A binder for this site on protein S100 from Passeriformes, the perching birds, has to satisfy two kinds of chemistry at once. The site is mostly helical, and its greasy side chains lie close to charged ones. Covering the first kind can mean shutting the second away from water.

The target sequence: MPTETERCIESLLAVFQRYAGREGSSVTLSKREFRAFMDTELAAFTKNQKDPGVVDRMMKKLDMNSDGQLDFQEFLNLIGGIAVACHDSLILKSPNP

The starting binder, a nanobody (VHH): QVQLVESGGGLVQPGGSLRLSCAASGFSLEDPSLSWVRQAPGEGFEWVSSIDFFEVTVDGDSAKGRFTTSRDDAKNTLYLQMSNLQPEDTGVYYCATVRRSGSVYGLDSWGQGTQVTVSS

Folding the sequences together gives this model.
Amino acid sequence: MPTETERCIESLLAVFQRYAGREGSSVTLSKREFRAFMDTELAAFTKNQKDPGVVDRMMKKLDMNSDGQLDFQEFLNLIGGIAVACHDSLILKSPNP
Amino acid sequence: QVQLVESGGGLVQPGGSLRLSCAASGFSLEDPSLSWVRQAPGEGFEWVSSIDFFEVTVDGDSAKGRFTTSRDDAKNTLYLQMSNLQPEDTGVYYCATVRRSGSVYGLDSWGQGTQVTVSS
Repeated sequence: MPTETERCIESLLAVFQRYAGREGSSVTLSKREFRAFMDTELAAFTKNQKDPGVVDRMMKKLDMNSDGQLDFQEFLNLIGGIAVACHDSLILKSPNP
Repeated sequence: QVQLVESGGGLVQPGGSLRLSCAASGFSLEDPSLSWVRQAPGEGFEWVSSIDFFEVTVDGDSAKGRFTTSRDDAKNTLYLQMSNLQPEDTGVYYCATVRRSGSVYGLDSWGQGTQVTVSS
């Protein structure tokens, strides 16, 4: 039986594949596919849903090889950043200057 | 050498809005996560929100639904847009870097703060 961590990895892969398979290459996310992912799966983390510039800037920062597409490793960089942000919020609730 | 300078504070009426800025120098905003923290008179510090390089934000309870954190990399500046301000939002607002290294985890470099006063 898969461990909890293995299930998390499988879920991330499944989500990526669901959005990457909609147009063009099935192994990368286009800008349109990435925006759909953000609006559906991570809406709570994108504070300005009416500003398409945020998603564009986010994708540009994630797209390390500047090919206009996000591969799975680049997608995981975002997921890692979000996980760290969530962890930070637990620590920072009681800041000590 | 890292320096953080907050600005944009002032006196506003209840229900009003205010936009705070944090100008960073001595590093690029690309490197650290940044946080807004506030201190009401006679109280301890309260974390307000944080933003990372990818513009992912997390908000403390006081910020949810009313405050929006953003960044402008071209200007090396962090913003806090506050709306529907109430007297309990009065205090000094600081921006700070986050340190996640060694035995130290928390807020590291701080600005001098900017005063926000919400009063009739």

Residues are numbered sequentially along each chain, without an antibody numbering scheme. All structures and effects on binding here were computed, reflecting a structure prediction model's view of the interface, and none was measured. Each design made replacements in the best binder so far, called the parent, and was compared with it.

## Design 1: R100Y, Y105L and L107F

All three replacements were in CDR3. R100 had lain against target V84 and formed a salt bridge with D88. Y105 had hydrogen-bonded to target H87 and D88 and touched I91, while L107 rested on target L92. The design was predicted to bind worse.

Y100 hydrogen-bonded to target H87 and D88, L105 touched D88, I91 and L92, and F107 stayed on L92. Losing the salt bridge may have mattered, but no replacement could be blamed individually.

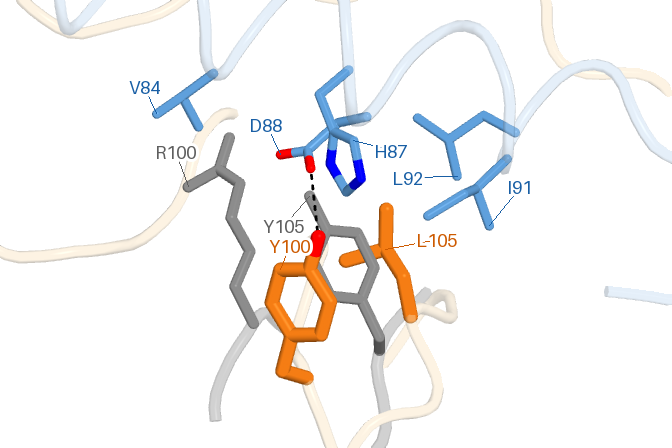
Y105L and R100Y beside target H87, D88 and I91, with old side chains gray, new ones orange and target residues blue. Throughout, dashed lines are the polar contacts of just the one model drawn; the description keeps to bonds found in a majority of the models.

## Design 2: Y105L

Here only Y105, the partner of target H87, D88 and I91, was replaced. The result was a predicted loss.

Leucine reached target D88 and I91, but its side chain cannot hydrogen-bond, which probably suited this polar patch poorly. Binder R100 also lost its packing against target V84 and D88.

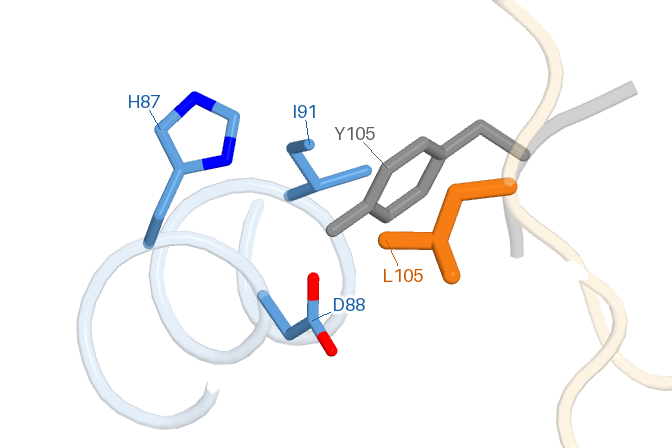
Y105L with target H87, D88 and I91.

## Design 3: V56Y and R100K

V56 in CDR2 had touched target I82, and R100 had met target V84 and D88. Predicted binding was essentially unchanged, so the parent stayed.

Y56 spread across target L42, F45, M58 and I82. However, K100 made little contact and binder Y105 lost its hydrogen bonds. Better hydrophobic coverage may have offset weaker polar pairing.

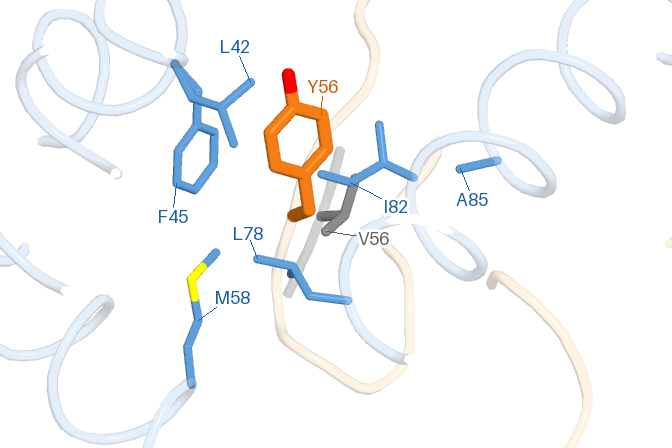
V56Y among target L42, F45, M58 and I82.

## Design 4: F54E

F54 in CDR2 had rested against target K61 and L62. Glutamate was predicted to destabilize the complex severely.

No reliable binding pose emerged. Although an acid might seem a good partner for lysine, it probably put a charge against the hydrophobic surface around target L62.

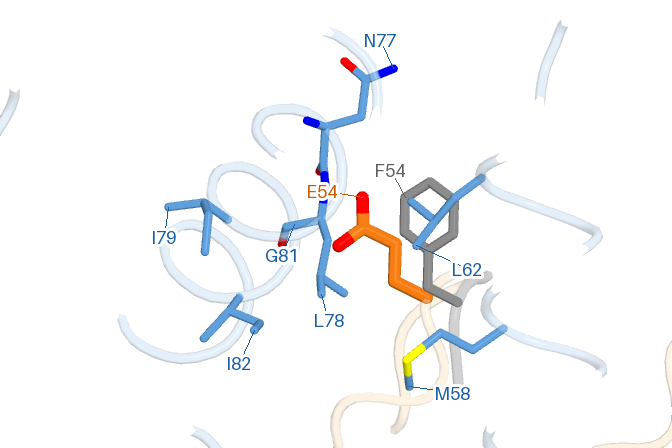
F54E laid onto the parent's pose, near target M58, L62 and L78.

## Design 5: F54L

The same phenylalanine, next to target K61 and L62, became leucine. The prediction hardly moved, and the parent was kept.

L54 held both contacts and added target L78, while binder E55 lost its salt bridge to K61. Hydrophobic character seemed to matter more here than an aromatic ring.

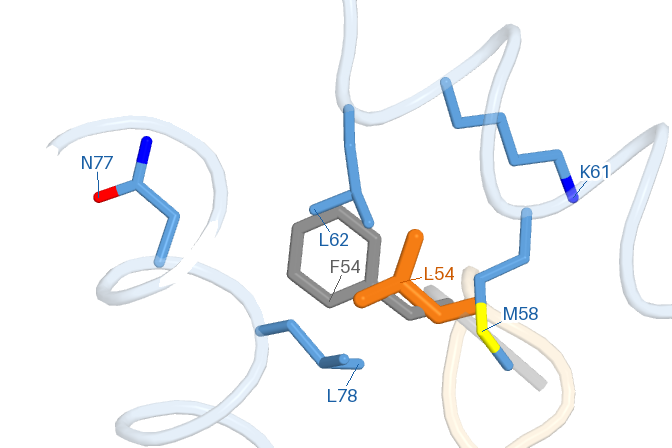
F54L with target K61, L62 and L78.

## Design 6: F54W, E55W and Y105L

F54 had covered target K61 and L62, E55 had formed salt bridges with target R57 and K61, and Y105 had bonded to target H87 and D88. Together the replacements brought a large predicted loss.

The model could not place the binder with confidence. Adjacent tryptophans may have crowded the site while removing the charge pairing, and Y105L had already been unfavorable alone.

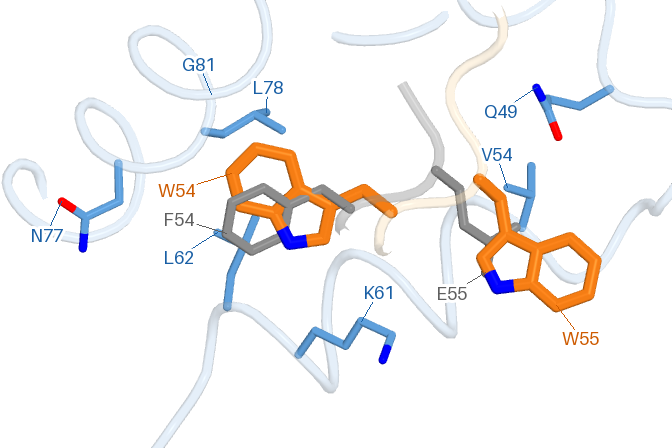
F54W and E55W near target V54, K61, L62 and L78.

## Design 7: S50M, E55D and Y105L

S50 in CDR2 had only grazed target L92. E55 had paired with target R57 and K61, and Y105 with target H87 and D88. This combination was predicted to destabilize the complex.

M50 reached target D88 and L92, and D55 kept both salt bridges. But the pose shifted, taking binder V56 off target I82, and L105 lacked the tyrosine's hydrogen bonds. Y105L could have accounted for the loss, leaving the other replacements unresolved.

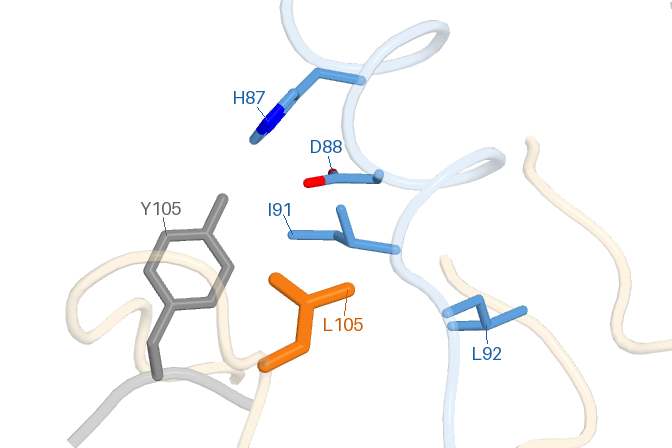
Y105L beside target H87, D88, I91 and L92.

## Design 8: Y105H

Histidine replaced the tyrosine lying against target H87, D88 and I91. Predicted binding stayed about level, and the parent remained.

H105 touched the same residues and hydrogen-bonded to D88. A polar ring apparently preserved something that leucine could not.

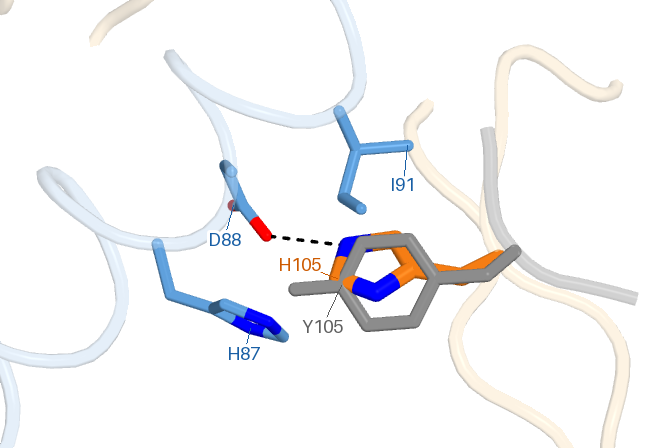
Y105H with target H87, D88 and I91.

## Design 9: V56I and V58T

In CDR2, V56 had touched target I82, and V58 had sat on target A85 and S89. The pair was predicted to stabilize the complex, and this design became the parent.

I56 extended over target F45, L78, G81 and I82, while T58 kept the valine's contacts. Fuller hydrophobic packing at 56 was the likelier cause, though neither replacement was tested alone.

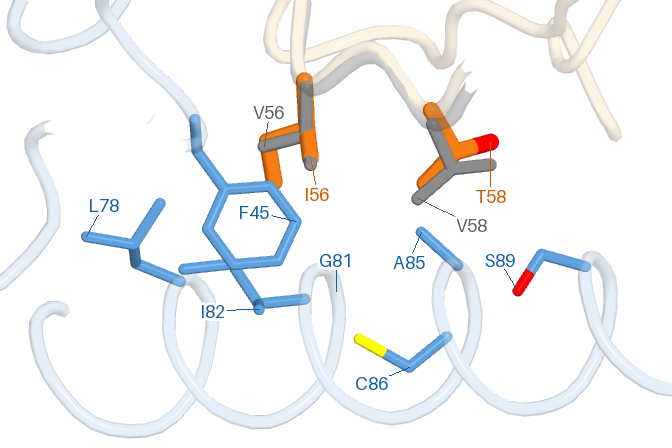
V56I and V58T with target F45, L78, I82, A85 and S89.

## Design 10: Y105L

In the new parent, Y105 had no consistent contact with the target. Replacing it with leucine gave a predicted loss.

L105 touched target D88 and I91. With no steady hydrogen bonds to lose, the contacts did not explain this result.

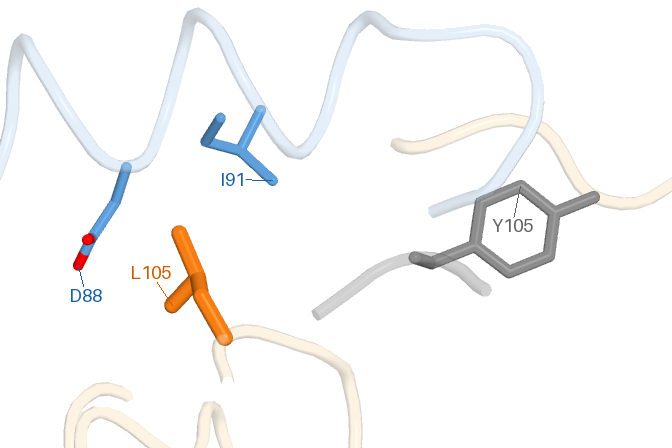
Y105L near target D88 and I91, with the parent laid onto the new pose.

## Design 11: F53W, I56Y and V98I

F53 in CDR2 had touched target K61 and formed a backbone hydrogen bond with it. I56 had covered target F45, L78, G81 and I82, and V98 in CDR3 had brushed target D88. The design was predicted to bind better, and all three replacements were carried forward.

W53 kept the K61 interactions, Y56 lay against target F45, M58, I82 and A85, and I98 reached target D88 and L92. Binder F54 moved from target L62 onto M58, L78 and G81. The larger side chains probably filled the interface better, though their separate shares were unknown.

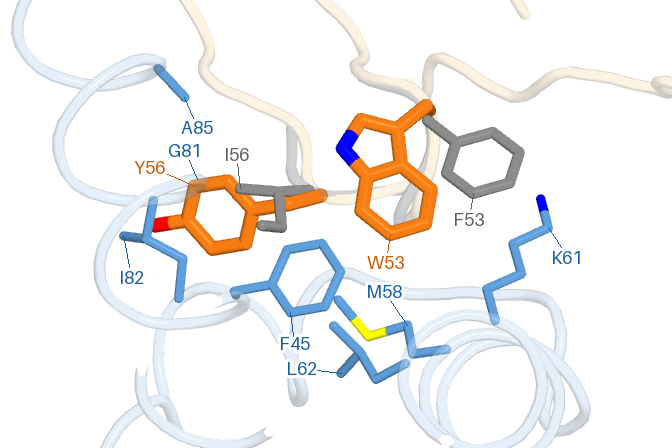
I56Y and F53W with target F45, M58, K61, I82 and A85.

## Design 12: S50Y, Y56T and T57H

In CDR2, S50 had skimmed target L92, and T57 target F45 and Q49. Y56 had rested on target F45, M58, I82 and A85. Predicted binding fell sharply.

No dependable pose was found. Shrinking residue 56 may have uncovered the hydrophobic patch, and the added rings may have crowded their surroundings.

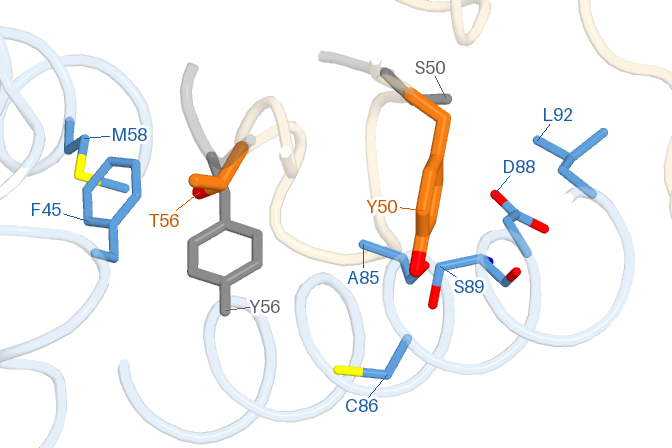
Y56T and S50Y laid onto the parent's pose, near target F45, M58, A85 and L92.

## Design 13: W53E and Y105L

W53 had lain against target K61, and in this parent Y105 again bonded to target H87 and D88. The variant was predicted to bind worse.

E53 kept the backbone hydrogen bond to K61 but lost the packing and formed no salt bridge. Binder F54 left target M58, L78 and G81 for L62, and L105 made no hydrogen bonds. Either replacement could have contributed.

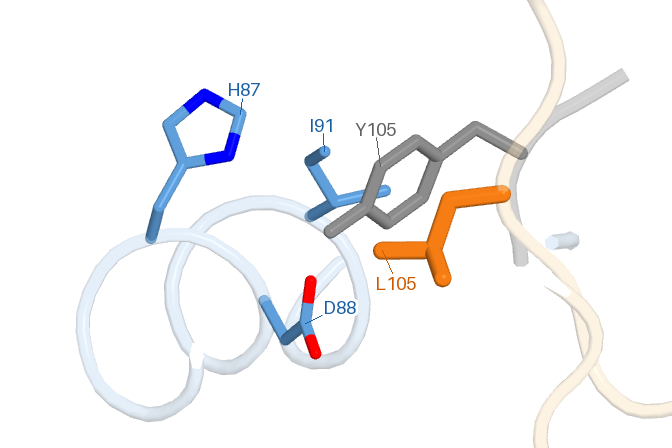
Y105L with target H87, D88 and I91.

## Design 14: G106V

G106 in CDR3 had been in only slight contact with target L92. Valine was predicted to destabilize the complex.

V106 found no lasting partner, while binder I98 lost target D88 and binder R100 lost target V84. Glycine allows backbone shapes that valine resists, so the replacement may have distorted the loop.

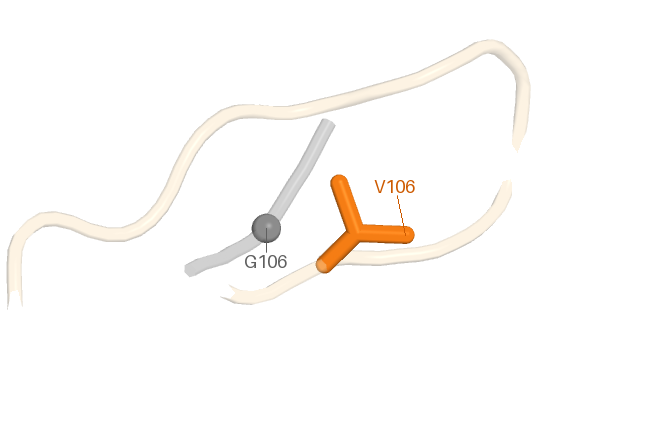
G106V with the parent laid onto the new pose and no target residue near enough to draw.

## Design 15: D52N

D52 in CDR2 had lightly touched target G81 and A85. Asparagine produced a predicted gain, making this the new parent.

N52 itself only grazed G81. Binder W53 lost its backbone hydrogen bond but gained target L62 and M64, and binder F54 regained L62. Removing a charge beside a nonpolar surface may have let the loop settle more closely.

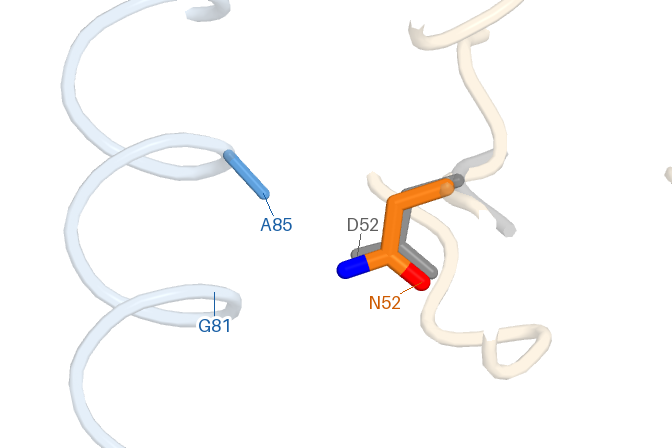
D52N near target G81 and A85.

## Design 16: F54R and I98K

F54 had by now covered target K61, L62, L78, G81 and I82, while I98 touched target D88 and L92. The design was predicted to bind far worse.

Its pose was too uncertain to assign contacts. Arginine probably placed a charge on hydrophobic surface and close to target K61, echoing F54E, although I98K may have shared responsibility.

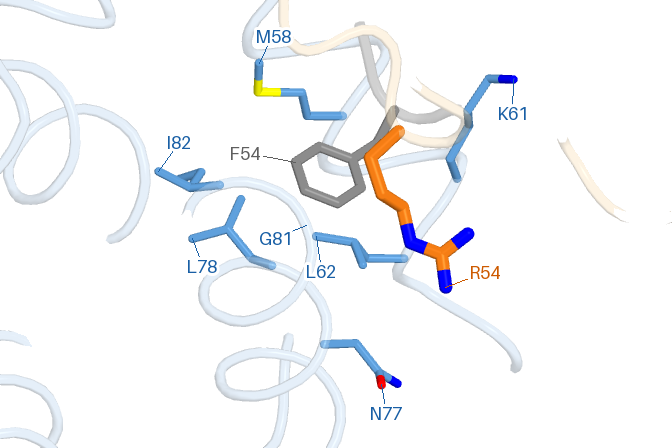
F54R near target K61, L62, L78 and I82.

## Design 17: Y56F and I98M

Y56 had sat against target F45, M58, I82 and A85, and I98 against target D88 and L92. There was no appreciable predicted change, so the parent stayed.

F56 and M98 kept the same partners. This suggested that the tyrosine's hydroxyl was dispensable and that position 98 accepted more than one hydrophobic shape.

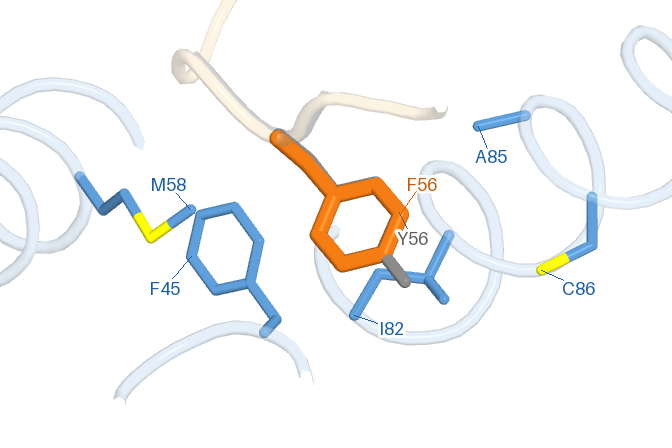
Y56F with target F45, M58, I82 and A85.

## Design 18: S33V, Y56F and L107Q

S33 in CDR1 had brushed target D88, Y56 had covered the patch around target F45 and I82, and L107 had rested on target L92. A predicted loss followed.

F56 kept its contacts, but V33 made no steady ones, Q107 scarcely reached L92, and binder I98 lost target D88. Since Y56F had been tolerated in design 17, the other replacements were likelier causes.

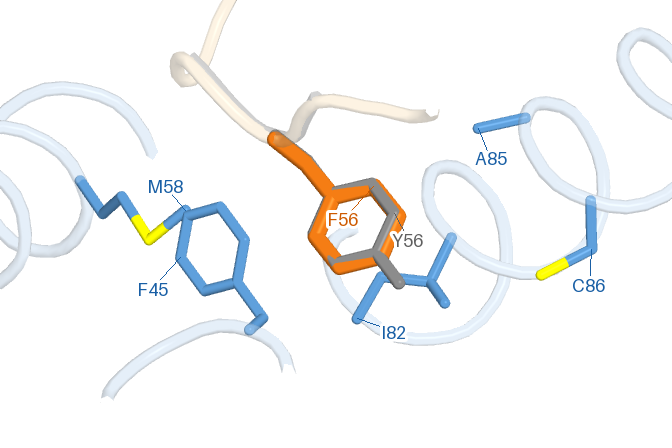
Y56F beside target F45, M58, I82 and A85.

## Design 19: Y56N, T58I and D59N

In CDR2, Y56 had contacted target F45, M58, I82 and A85, T58 had touched target A85, and D59 had grazed target K93. The replacements were predicted to destabilize the complex greatly.

The pose shifted. I58 met target A85 and C86, N59 brushed target N48, and N56 hardly touched the tyrosine's patch. Losing that ring was a plausible cause, though it was not isolated.

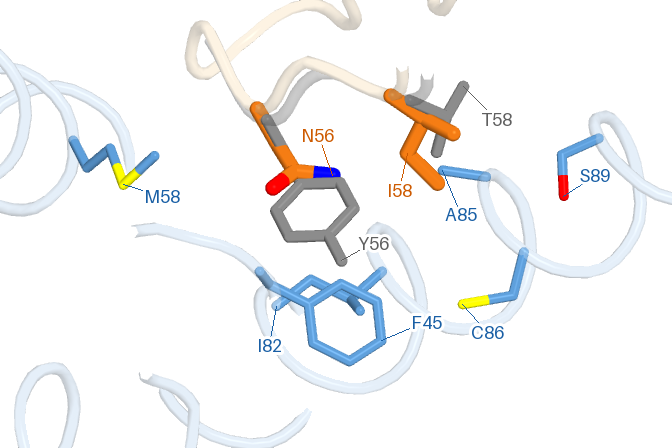
Y56N and T58I near target F45, M58, I82, A85 and C86.

## What the target wants

The best binder was design 15, carrying D52N, F53W, V56Y, V58T and V98I. It had a confidently modelled interface and was predicted to bind far better than the start.

Its sequence: QVQLVESGGGLVQPGGSLRLSCAASGFSLEDPSLSWVRQAPGEGFEWVSSINWFEYTTDGDSAKGRFTTSRDDAKNTLYLQMSNLQPEDTGVYYCATIRRSGSVYGLDSWGQGTQVTVSS

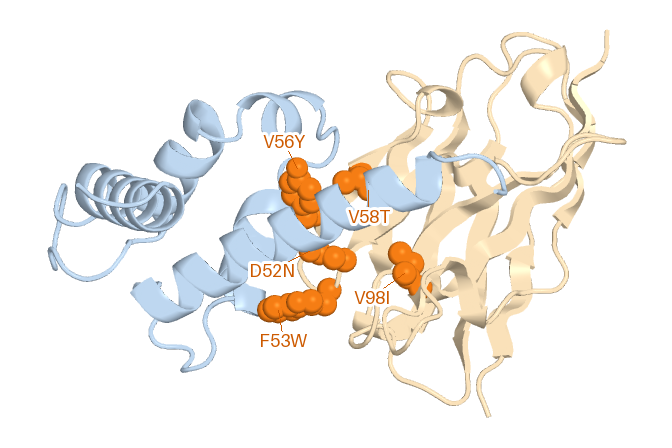
The final complex, with the target pale blue, the binder pale orange and side chains that differ from the start as orange spheres.

The predictions favored a hydrophobic CDR2 face. That meant a large ring at binder position 53 against target K61, L62 and M64, phenylalanine or leucine at 54 near target L62 and L78, and tyrosine or phenylalanine at 56 over target F45, M58 and I82. Neutral asparagine was preferred to aspartate at 52, the only gain traced to a single replacement.

Around this core, the favored designs kept an acid at binder position 55 for target R57 and K61, R100 for target D88, and a polar ring at 105 near target H87 and D88. Binder W47, L107 and a hydrophobic residue at 98 covered target L92.

The predictions argued against charge at 54, leucine at 105 and valine in place of G106. Small polar residues at 56 also looked best avoided, although they were tested only in combination.